The target was 5-formyltetrahydrofolate cyclo-ligase.

Target sequence: MIKNTVRKEFLQRRMNLPEDELQQKTALIASNFRKLELPSVNYLLSYHPLVNRHEFDVSVCEEILKEQNLIMRVGWPKIHIDLLDMEAVLVEKDGLFIKNKFNILEPIGGVIIPPQQIDLFFVPLVAFDERGYRVGYGKGYYDRYLAKCRPEAIKIGFSFFEAVEYIEDIDEFDVPLNFCITPHRIYEF

Starting minibinder: DERLVAEVVPVEIDGKKFYRMVAFWVDEDDEIDAYPSSGILPKEEVKEIIKKYGIEVEYAEEF

The predicted pose of the binder on its target:
């Protein structure tokens, strides 16, 4: 199956999950994630899940890591809409709101984390295959960003569904995951 | 024919209310084509960005 076909099918399957199944699968994913042994994490790049699009609530796994890494700092992606480009931003409460009375702060969101400093990535996905390649949302933001990062940085995906066997149209710029966590399994690639 | 869509969710920081905007692309088949970036912004700044880029707010809480 090619990326576009996989994307359409799995987005529809995800949208069709009833709320009780979403909650149950989220709890199972969190339970499996807790079993994963990871090195110390100083910088995590996470993401904000799309609530109405039934994305996995990755914040449950952020909290698990915070329990295990007391000094961990978390960044989130910031897209420059004009450039369709991505940065990792560490959100510090005081840095978000320094402005004069009538100027709008741009950019908003605090300190940019250099991509080489990120130890662990939570990577959004729609589907993934048995090799660790993922189907995302199609704009290539994460693949371009991950190309700038340390090769030893760990890339973790989360899916309500098991891997597909093979995505046919993977190219040289696609970056595979190191792990993907589902309700039933921890995949290691 | 892709369009930019957003979810807007409140965030409280030090007792002050802000909004996390998560923007993503949607194609003509209403299929997600993003990932999205977010920013934590005051309400009025979120409104200005929405207007500037013609963003469709697909989901909002307390906005």
């Amino acid at each position: 199956m090619i990326k576009n076909t996989v994307r359409k099918e799995f987005l529809q399957r995800r949208m069709n999950l009833p709320e009780d199944e979403l909650q149950q699968k989220t709890a199972l994913i969190a339970s499996n994630f807790r079993k994963l042994e990871l090195p110390s994490v100083n910088y995590l790049l996470s993401y904000h899940p799309l609530v109405n699009r039934h994305e996995f609530d990755v914040s449950v796994c952020e909290e698990i890591l915070k329990e295990q890494n007391l000094i961990m700092r978390v960044g989130w992606p910031k897209i420059h809409i004009d450039l369709l480009d991505m940065e990792a931003v560490l959100v510090e409460k005081d840095g978000l709101f320094i402005k004069n009375k009538f100027n709008i702060l741009e950019p908003i969101g605090g300190v940019i984390i250099p991509p080489q400093q990120i130890d662990l990535f939570f990577v959004p996905l729609v589907a993934f295959d048995e090799r660790g390649y993922r189907v995302g949302y199609g704009k290539g933001y994460y693949d371009r960003y991950l190309a700038k990062c340390r090769p030893e940085a760990i890339k973790i995906g989360f899916s309500f569904f098991e891997a597909v066997e093979y995505i046919e149209d993977i190219d040289e710029f696609d970056v595979p995951l190191n792990f993907c966590i589902t309700p039933h399994r921890i995949y290691e690639f | 024919d892709e369009r930019l869509v957003a979810e807007v969710v409140p965030v409280e920081i030090d007792g002050k209310k802000f909004y996390r905007m998560v923007a993503f692309w949607v194609d003509e088949d209403d299929e997600i084509d993003a990932y999205p970036s977010s920013g934590i912004l005051p309400k009025e700044e979120v409104k200005e960005i929405i207007k500037k880029y013609g963003i469709e707010v697909e989901y909002a809480e307390e906005f």

Nothing was measured: all structures and effects on binding were computed predictions.

The first variant changed the binder's glutamate 7 to lysine, phenylalanine 24 to alanine, isoleucine 32 to glutamate and glutamate 48 to arginine, and was predicted to impair binding. Glu7 had hydrogen-bonded to the target backbone at Val51 and Asn52, while Phe24 and Ile32 covered target Leu50, Arg53 and Tyr137. Losing nonpolar cover may have hurt, but the variant could not be placed reliably, and the starting design remained the baseline.

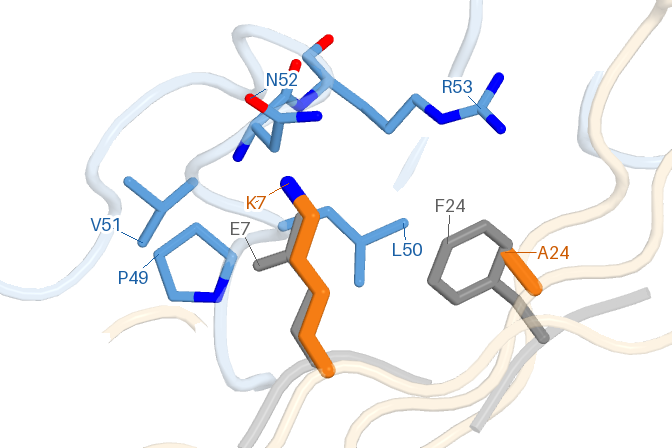
Glutamate 7 to lysine and phenylalanine 24 to alanine are overlaid on the baseline pose, with old side chains gray, new ones orange and target Pro49 to Arg53 blue. Throughout, dashed lines are the polar contacts of just the one model drawn; only those that persist from model to model count as bonds in the text.

Changing glutamate 31 to aspartate, serine 37 to glutamine, isoleucine 40 to methionine and tyrosine 53 to arginine was predicted to be harmful. The original residues had rested against target Lys8, Lys78, Phe97 and Ile81, respectively. With the new complex uncertain, no single contact could be blamed.

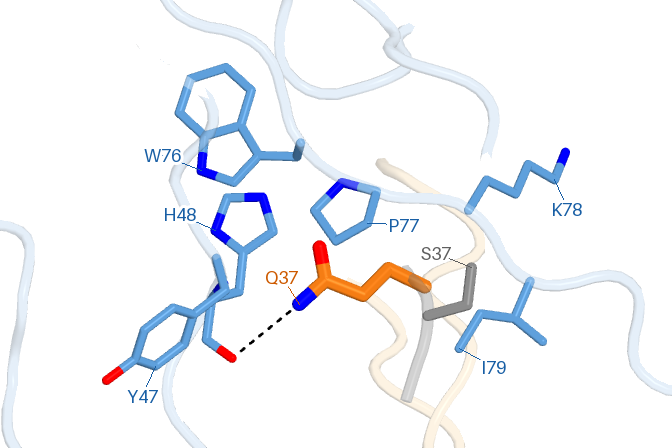
Serine 37 to glutamine is shown with target His48, Lys78 and Ile79.

A variant combining phenylalanine 18 to leucine, arginine 20 to serine, isoleucine 32 to glutamine and tyrosine 53 to lysine was inferior by the score. It removed the aromatic partners of target Phe97 and Ile81, shortened the side chain against target His48 and put an amide where isoleucine had met target Tyr137. Poorer packing was plausible, though no dependable pose emerged.

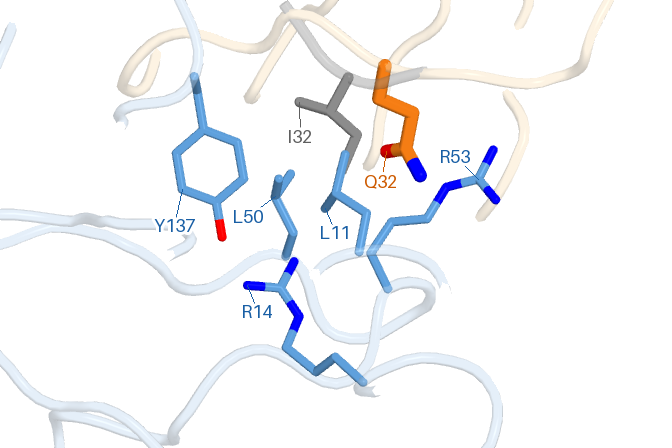
Isoleucine 32 to glutamine is shown with target Leu50, Arg53 and Tyr137.

Aspartate 14 to histidine, glutamate 31 to aspartate, isoleucine 32 to valine and tyrosine 35 to glycine were together predicted to be deleterious. Binder Tyr35 had occupied a pocket formed by target Tyr47, Pro124, Tyr137 and Tyr142. Glycine would leave it unfilled and loosen the loop, perhaps outweighing any relief of repulsion between binder Asp14 and target Asp94. The variant's placement was unresolved.

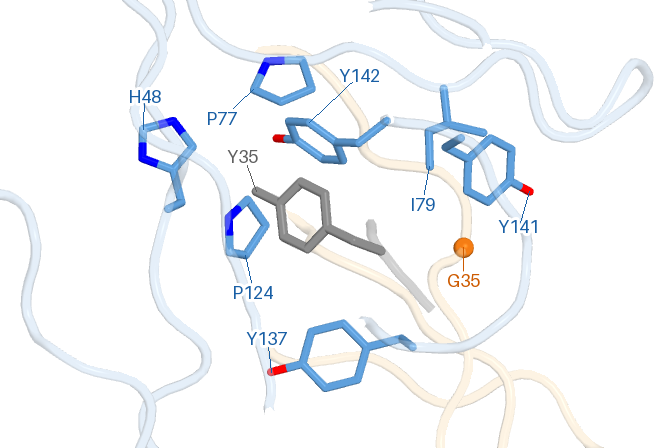
Tyrosine 35 to glycine is overlaid on the baseline pose among target Pro124, Tyr137 and Tyr142.

The single edit of tyrosine 35 to proline was predicted to improve binding and became the baseline. The pose shifted: this loop position gave up target Tyr47, Pro124 and a hydrogen bond to the His48 backbone, and settled against target Ile79, Tyr137, Tyr141 and Tyr142. Binder Pro36 also gained contact with target Leu50. Proline stiffens a loop and offers a nonpolar ring to aromatic faces, and glycine does neither, so either property could explain the gain.

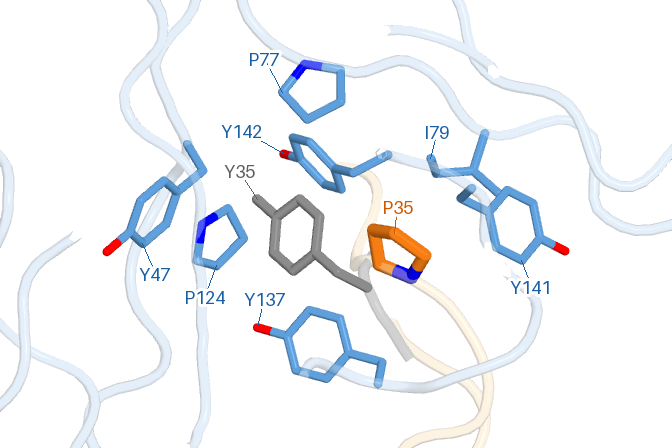
Tyrosine 35 to proline is shown with target Ile79, Tyr137, Tyr141 and Tyr142.

Isoleucine 13 to valine, aspartate 14 to glutamate and glycine 39 to alanine were predicted to impair binding severely. Ile13 had only grazed target Asp94 and Gly95, Gly39 had brushed target Phe97 and Leu105, and Asp14 had no consistent partner. Such marginal contacts did not explain the loss, and the new pose was unreliable.

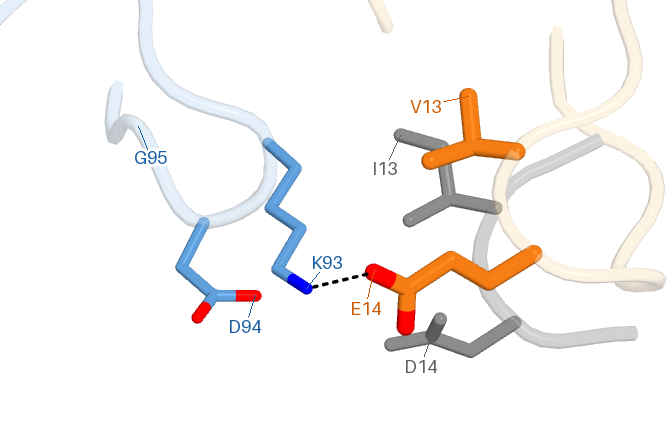
Isoleucine 13 to valine and aspartate 14 to glutamate appear with target Lys93, Asp94 and Gly95.

With isoleucine 49 to glutamine, tyrosine 53 to isoleucine and tyrosine 59 to glutamate, the design was far inferior by the score. Ile49 and Tyr53, on the binder's helix, had pressed against target Lys99, the tyrosine also forming a hydrogen bond, while Tyr59 covered target Val51 and Asn52. The edits probably disturbed two patches at once, although the resulting arrangement was uncertain.

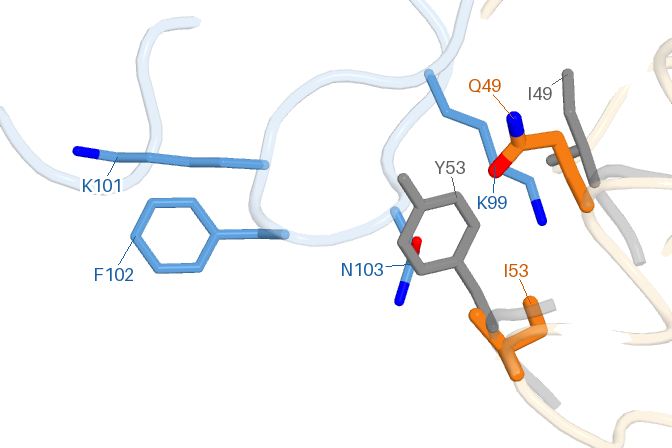
Tyrosine 53 to isoleucine and isoleucine 49 to glutamine appear with target Lys99 and Phe102.

Alanine 23 to leucine, serine 37 to glutamine, serine 38 to alanine and glycine 39 to alanine were predicted to be beneficial, and all were kept. Leu23 reached from the second strand to target Ile104 and Leu105. On the third strand, Gln37 preserved the hydrogen bond to the target's Ile79 backbone and added one to that of Leu105. Ala38 stayed against target His48 without serine's hydrogen bond, and Ala39 met target Phe97.

Fuller packing along these strands was a likely cause, though no edit was isolated. Gln37 and Ala39 had each appeared in a rejected variant, showing that a group's result need not apply to every member.

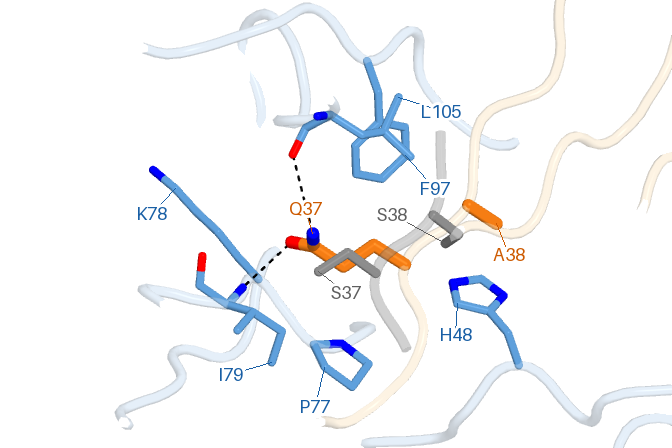
Serine 37 to glutamine and serine 38 to alanine appear with target His48, Ile79 and Leu105.

Combining phenylalanine 24 to leucine, valine 26 to alanine, glutamine 37 to asparagine and alanine 39 to valine was predicted to be very harmful. No trustworthy pose resulted. Asparagine may have been too short to span target Ile79 and Leu105, and valine too bulky beside target Phe97, while the other edits trimmed side chains near target Leu50 and Arg53.

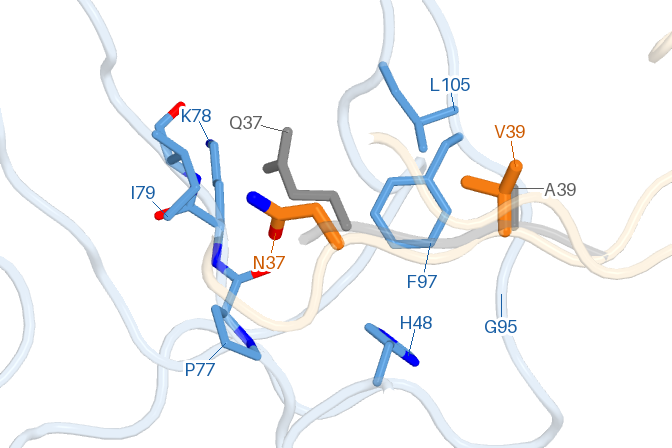
Glutamine 37 to asparagine and alanine 39 to valine are overlaid on the baseline pose with target Ile79, Phe97 and Leu105.

When the only edit was phenylalanine 24 to tyrosine, the modelled interface deteriorated. Both rings lay on target Leu50. Elsewhere, binder Ile32 gained contact with target Arg53, and binder Glu58 lost a hydrogen bond to target Asn52. The contacts gave no clear cause, though a hydroxyl can be costly to bury beside a nonpolar residue.

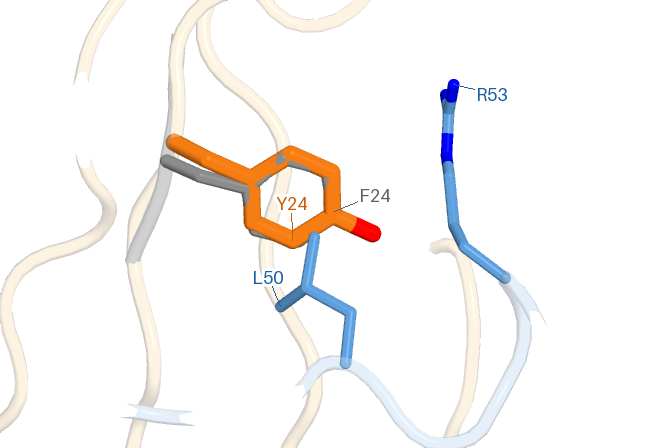
Phenylalanine 24 to tyrosine is shown with target Leu50 and Arg53.

Aspartate 14 to glutamate, isoleucine 32 to valine and alanine 34 to threonine were predicted to be helpful and entered the baseline. Val32 retained target Leu50 and Tyr137 and added Arg53, while the larger Thr34 touched target Ile79 as well as Tyr141. Glu14 had no lasting contact. A closer fit of the loop leading into binder Pro35 therefore seemed the likeliest reason.

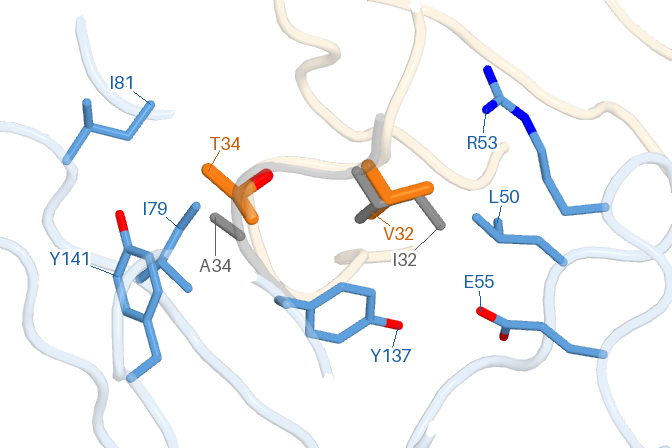
Isoleucine 32 to valine and alanine 34 to threonine appear with target Leu50, Arg53, Ile79 and Tyr141.

Isoleucine 49 to alanine was predicted to be neutral. This helix position had by then lost its steady contact with target Lys99, and alanine made none either, so its size apparently mattered little. The baseline kept isoleucine.

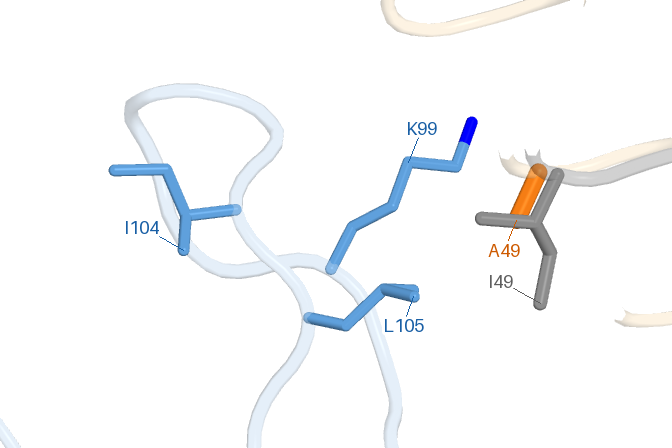
Isoleucine 49 to alanine is shown with target Lys99, Ile104 and Leu105.

A variant carrying valine 22 to isoleucine, tryptophan 25 to leucine, glutamate 45 to glutamine and glutamate 58 to aspartate was superior by the score and became the baseline. Ile22 rested on target His48, which valine had only skimmed. Leu25 retained target Ile81, Asp58 preserved the salt bridge to target Arg53, and Gln45 scarcely reached target Gly95. Binder Ile13, Arg20 and Ile40 also gained packing on target Lys93, His48 and Val91, respectively, so the benefit may have been spread over several sites.

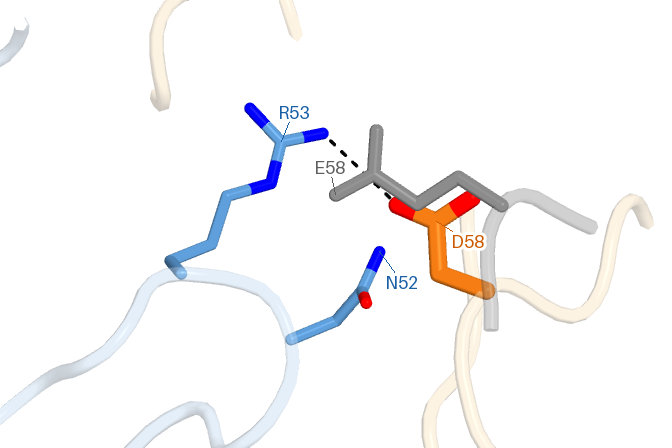
Glutamate 58 to aspartate is shown with target Asn52 and Arg53.

With threonine 34 to glutamate, proline 36 to phenylalanine, glutamine 37 to tyrosine and tyrosine 53 to aspartate, the modelled interface deteriorated sharply. The binder shifted, and position 36 moved from target Leu50 and Tyr137 to Ile79 and Ile81. Gln37 had by then lain along target Lys78, Ile79 and Pro107, whereas Tyr37 merely brushed Pro107 and lost the hydrogen bond to the Ile79 backbone. Asp53 abandoned target Lys99 and Leu105. The adjacent new rings probably could not fit the earlier arrangement.

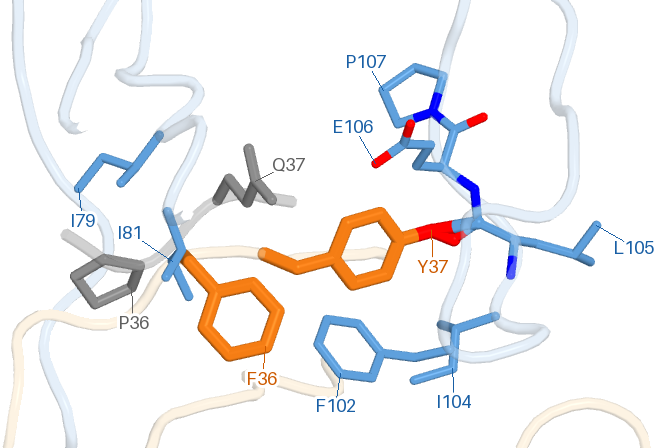
Glutamine 37 to tyrosine and proline 36 to phenylalanine appear with target Ile79, Ile81 and Pro107.

Arginine 20 to tyrosine, methionine 21 to lysine and leucine 41 to glutamine were predicted to be strongly deleterious. Met21 and Leu41 had both contacted target Phe97, and Arg20 had lain against target His48. Charged or polar replacements would be expected to suit the phenyl ring poorly, but the complex was too uncertain to confirm this.

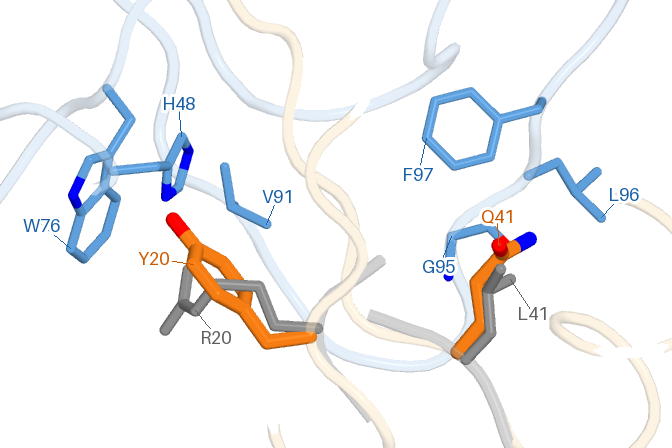
Leucine 41 to glutamine and arginine 20 to tyrosine are overlaid on the baseline pose with target His48, Gly95 and Phe97.

Changing glutamate 7 to serine, aspartate 33 to proline, glutamine 37 to methionine and alanine 38 to glycine was predicted to impair binding greatly. Ser7 lost the hydrogen bonds to the target backbone at Val51 and Asn52, and Pro33 lost the salt bridge to target Lys139. Met37 kept glutamine's packing partners but not its bond to the target's Ile79 backbone. These polar losses apparently outweighed a new hydrogen bond from the Gly38 backbone to target His48.

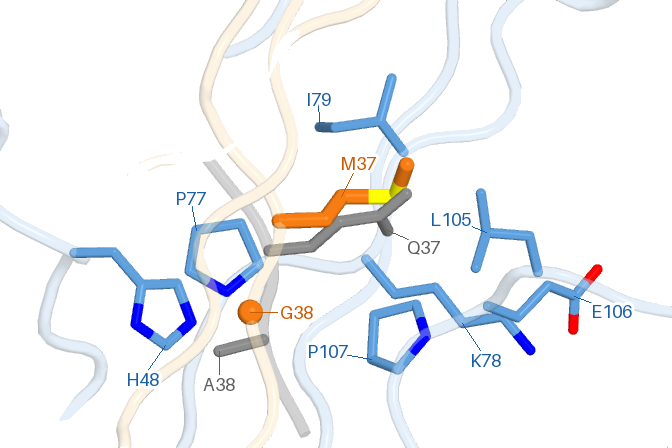
Glutamine 37 to methionine and alanine 38 to glycine appear with target His48, Lys78, Ile79 and Pro107.

Aspartate 29 to glutamine, proline 35 to tryptophan, glutamine 37 to isoleucine and alanine 38 to leucine gave a design far inferior by the score. The edits removed the charge paired with target Lys8 and the amide beside target Ile79. Tryptophan may also have crowded the target's tyrosine pocket, and leucine its His48, although no credible pose was available to show it.

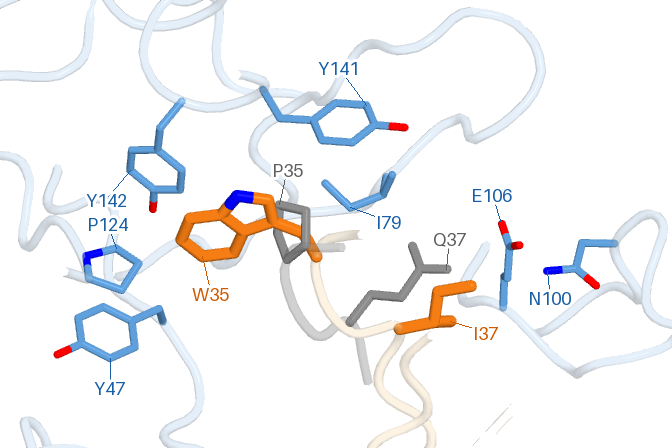
Proline 35 to tryptophan and glutamine 37 to isoleucine appear with target Ile79, Tyr141 and Tyr142.

Glutamine 37 to aspartate, alanine 38 to asparagine and tyrosine 53 to valine were predicted to be highly harmful. Asp37 still bonded to the target's Ile79 backbone, and Asn38 gained a hydrogen bond to target His48. However, Asp37 packed only against target Lys78, and Val53 no longer reached target Lys99 or Leu105. Hydrogen bonds seemingly could not make up for the lost packing.

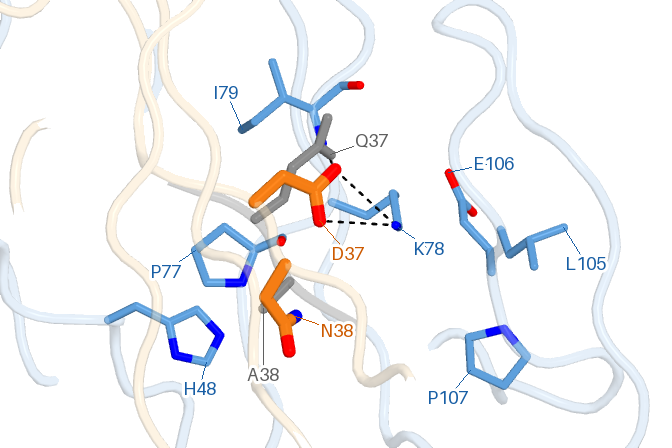
Glutamine 37 to aspartate and alanine 38 to asparagine appear with target His48, Lys78 and Ile79.

The best design, far superior to the start by the score and with a confidently predicted interface, carried forward Glu14, Ile22, Leu23, Leu25, Val32, Thr34, Pro35, Gln37, Ala38, Ala39, Gln45 and Asp58.

Final sequence: DERLVAEVVPVEIEGKKFYRMILFLVDEDDEVDTPPQAAILPKEQVKEIIKKYGIEVDYAEEF

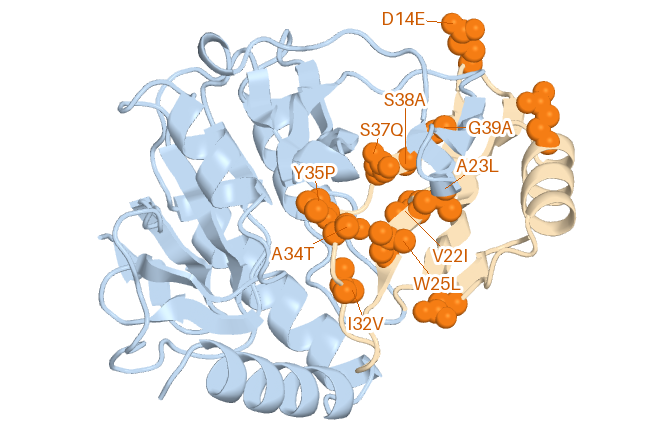
The whole final complex is shown with the target pale blue, the binder pale orange and side chains that differ from the start as orange spheres.

The predictions favored a compact binder loop against target Ile79, Tyr137, Tyr141 and Tyr142, with proline at 35, the only edit predicted to help in isolation, supported by Val32, Thr34 and Pro36. On the following strand they favored glutamine at 37, which combined packing with a hydrogen bond to the target backbone, and small side chains at 38 and 39. Nonpolar binder residues covered the surrounding surface: Met21, Leu23 and Leu41 on target Phe97, Ile22 on target His48, and Phe24 on target Leu50. Binder Tyr53 lay against target Lys99 and Leu105. Acidic residues supplied the polar anchors, with Glu7 bonding to the target backbone at Val51 and Asn52, and Asp29, Asp30, Glu31, Asp33 and Asp58 engaging target Lys8, Arg53 and Lys139.

The clearest thing to avoid was a ring hydroxyl at binder position 24. On the weaker evidence of grouped edits, the predictions also disfavored glycine or tryptophan at 35, replacing Gln37 or Tyr53, enlarging Ala38 or Ala39, putting polar side chains against target Phe97, and removing the acidic anchors.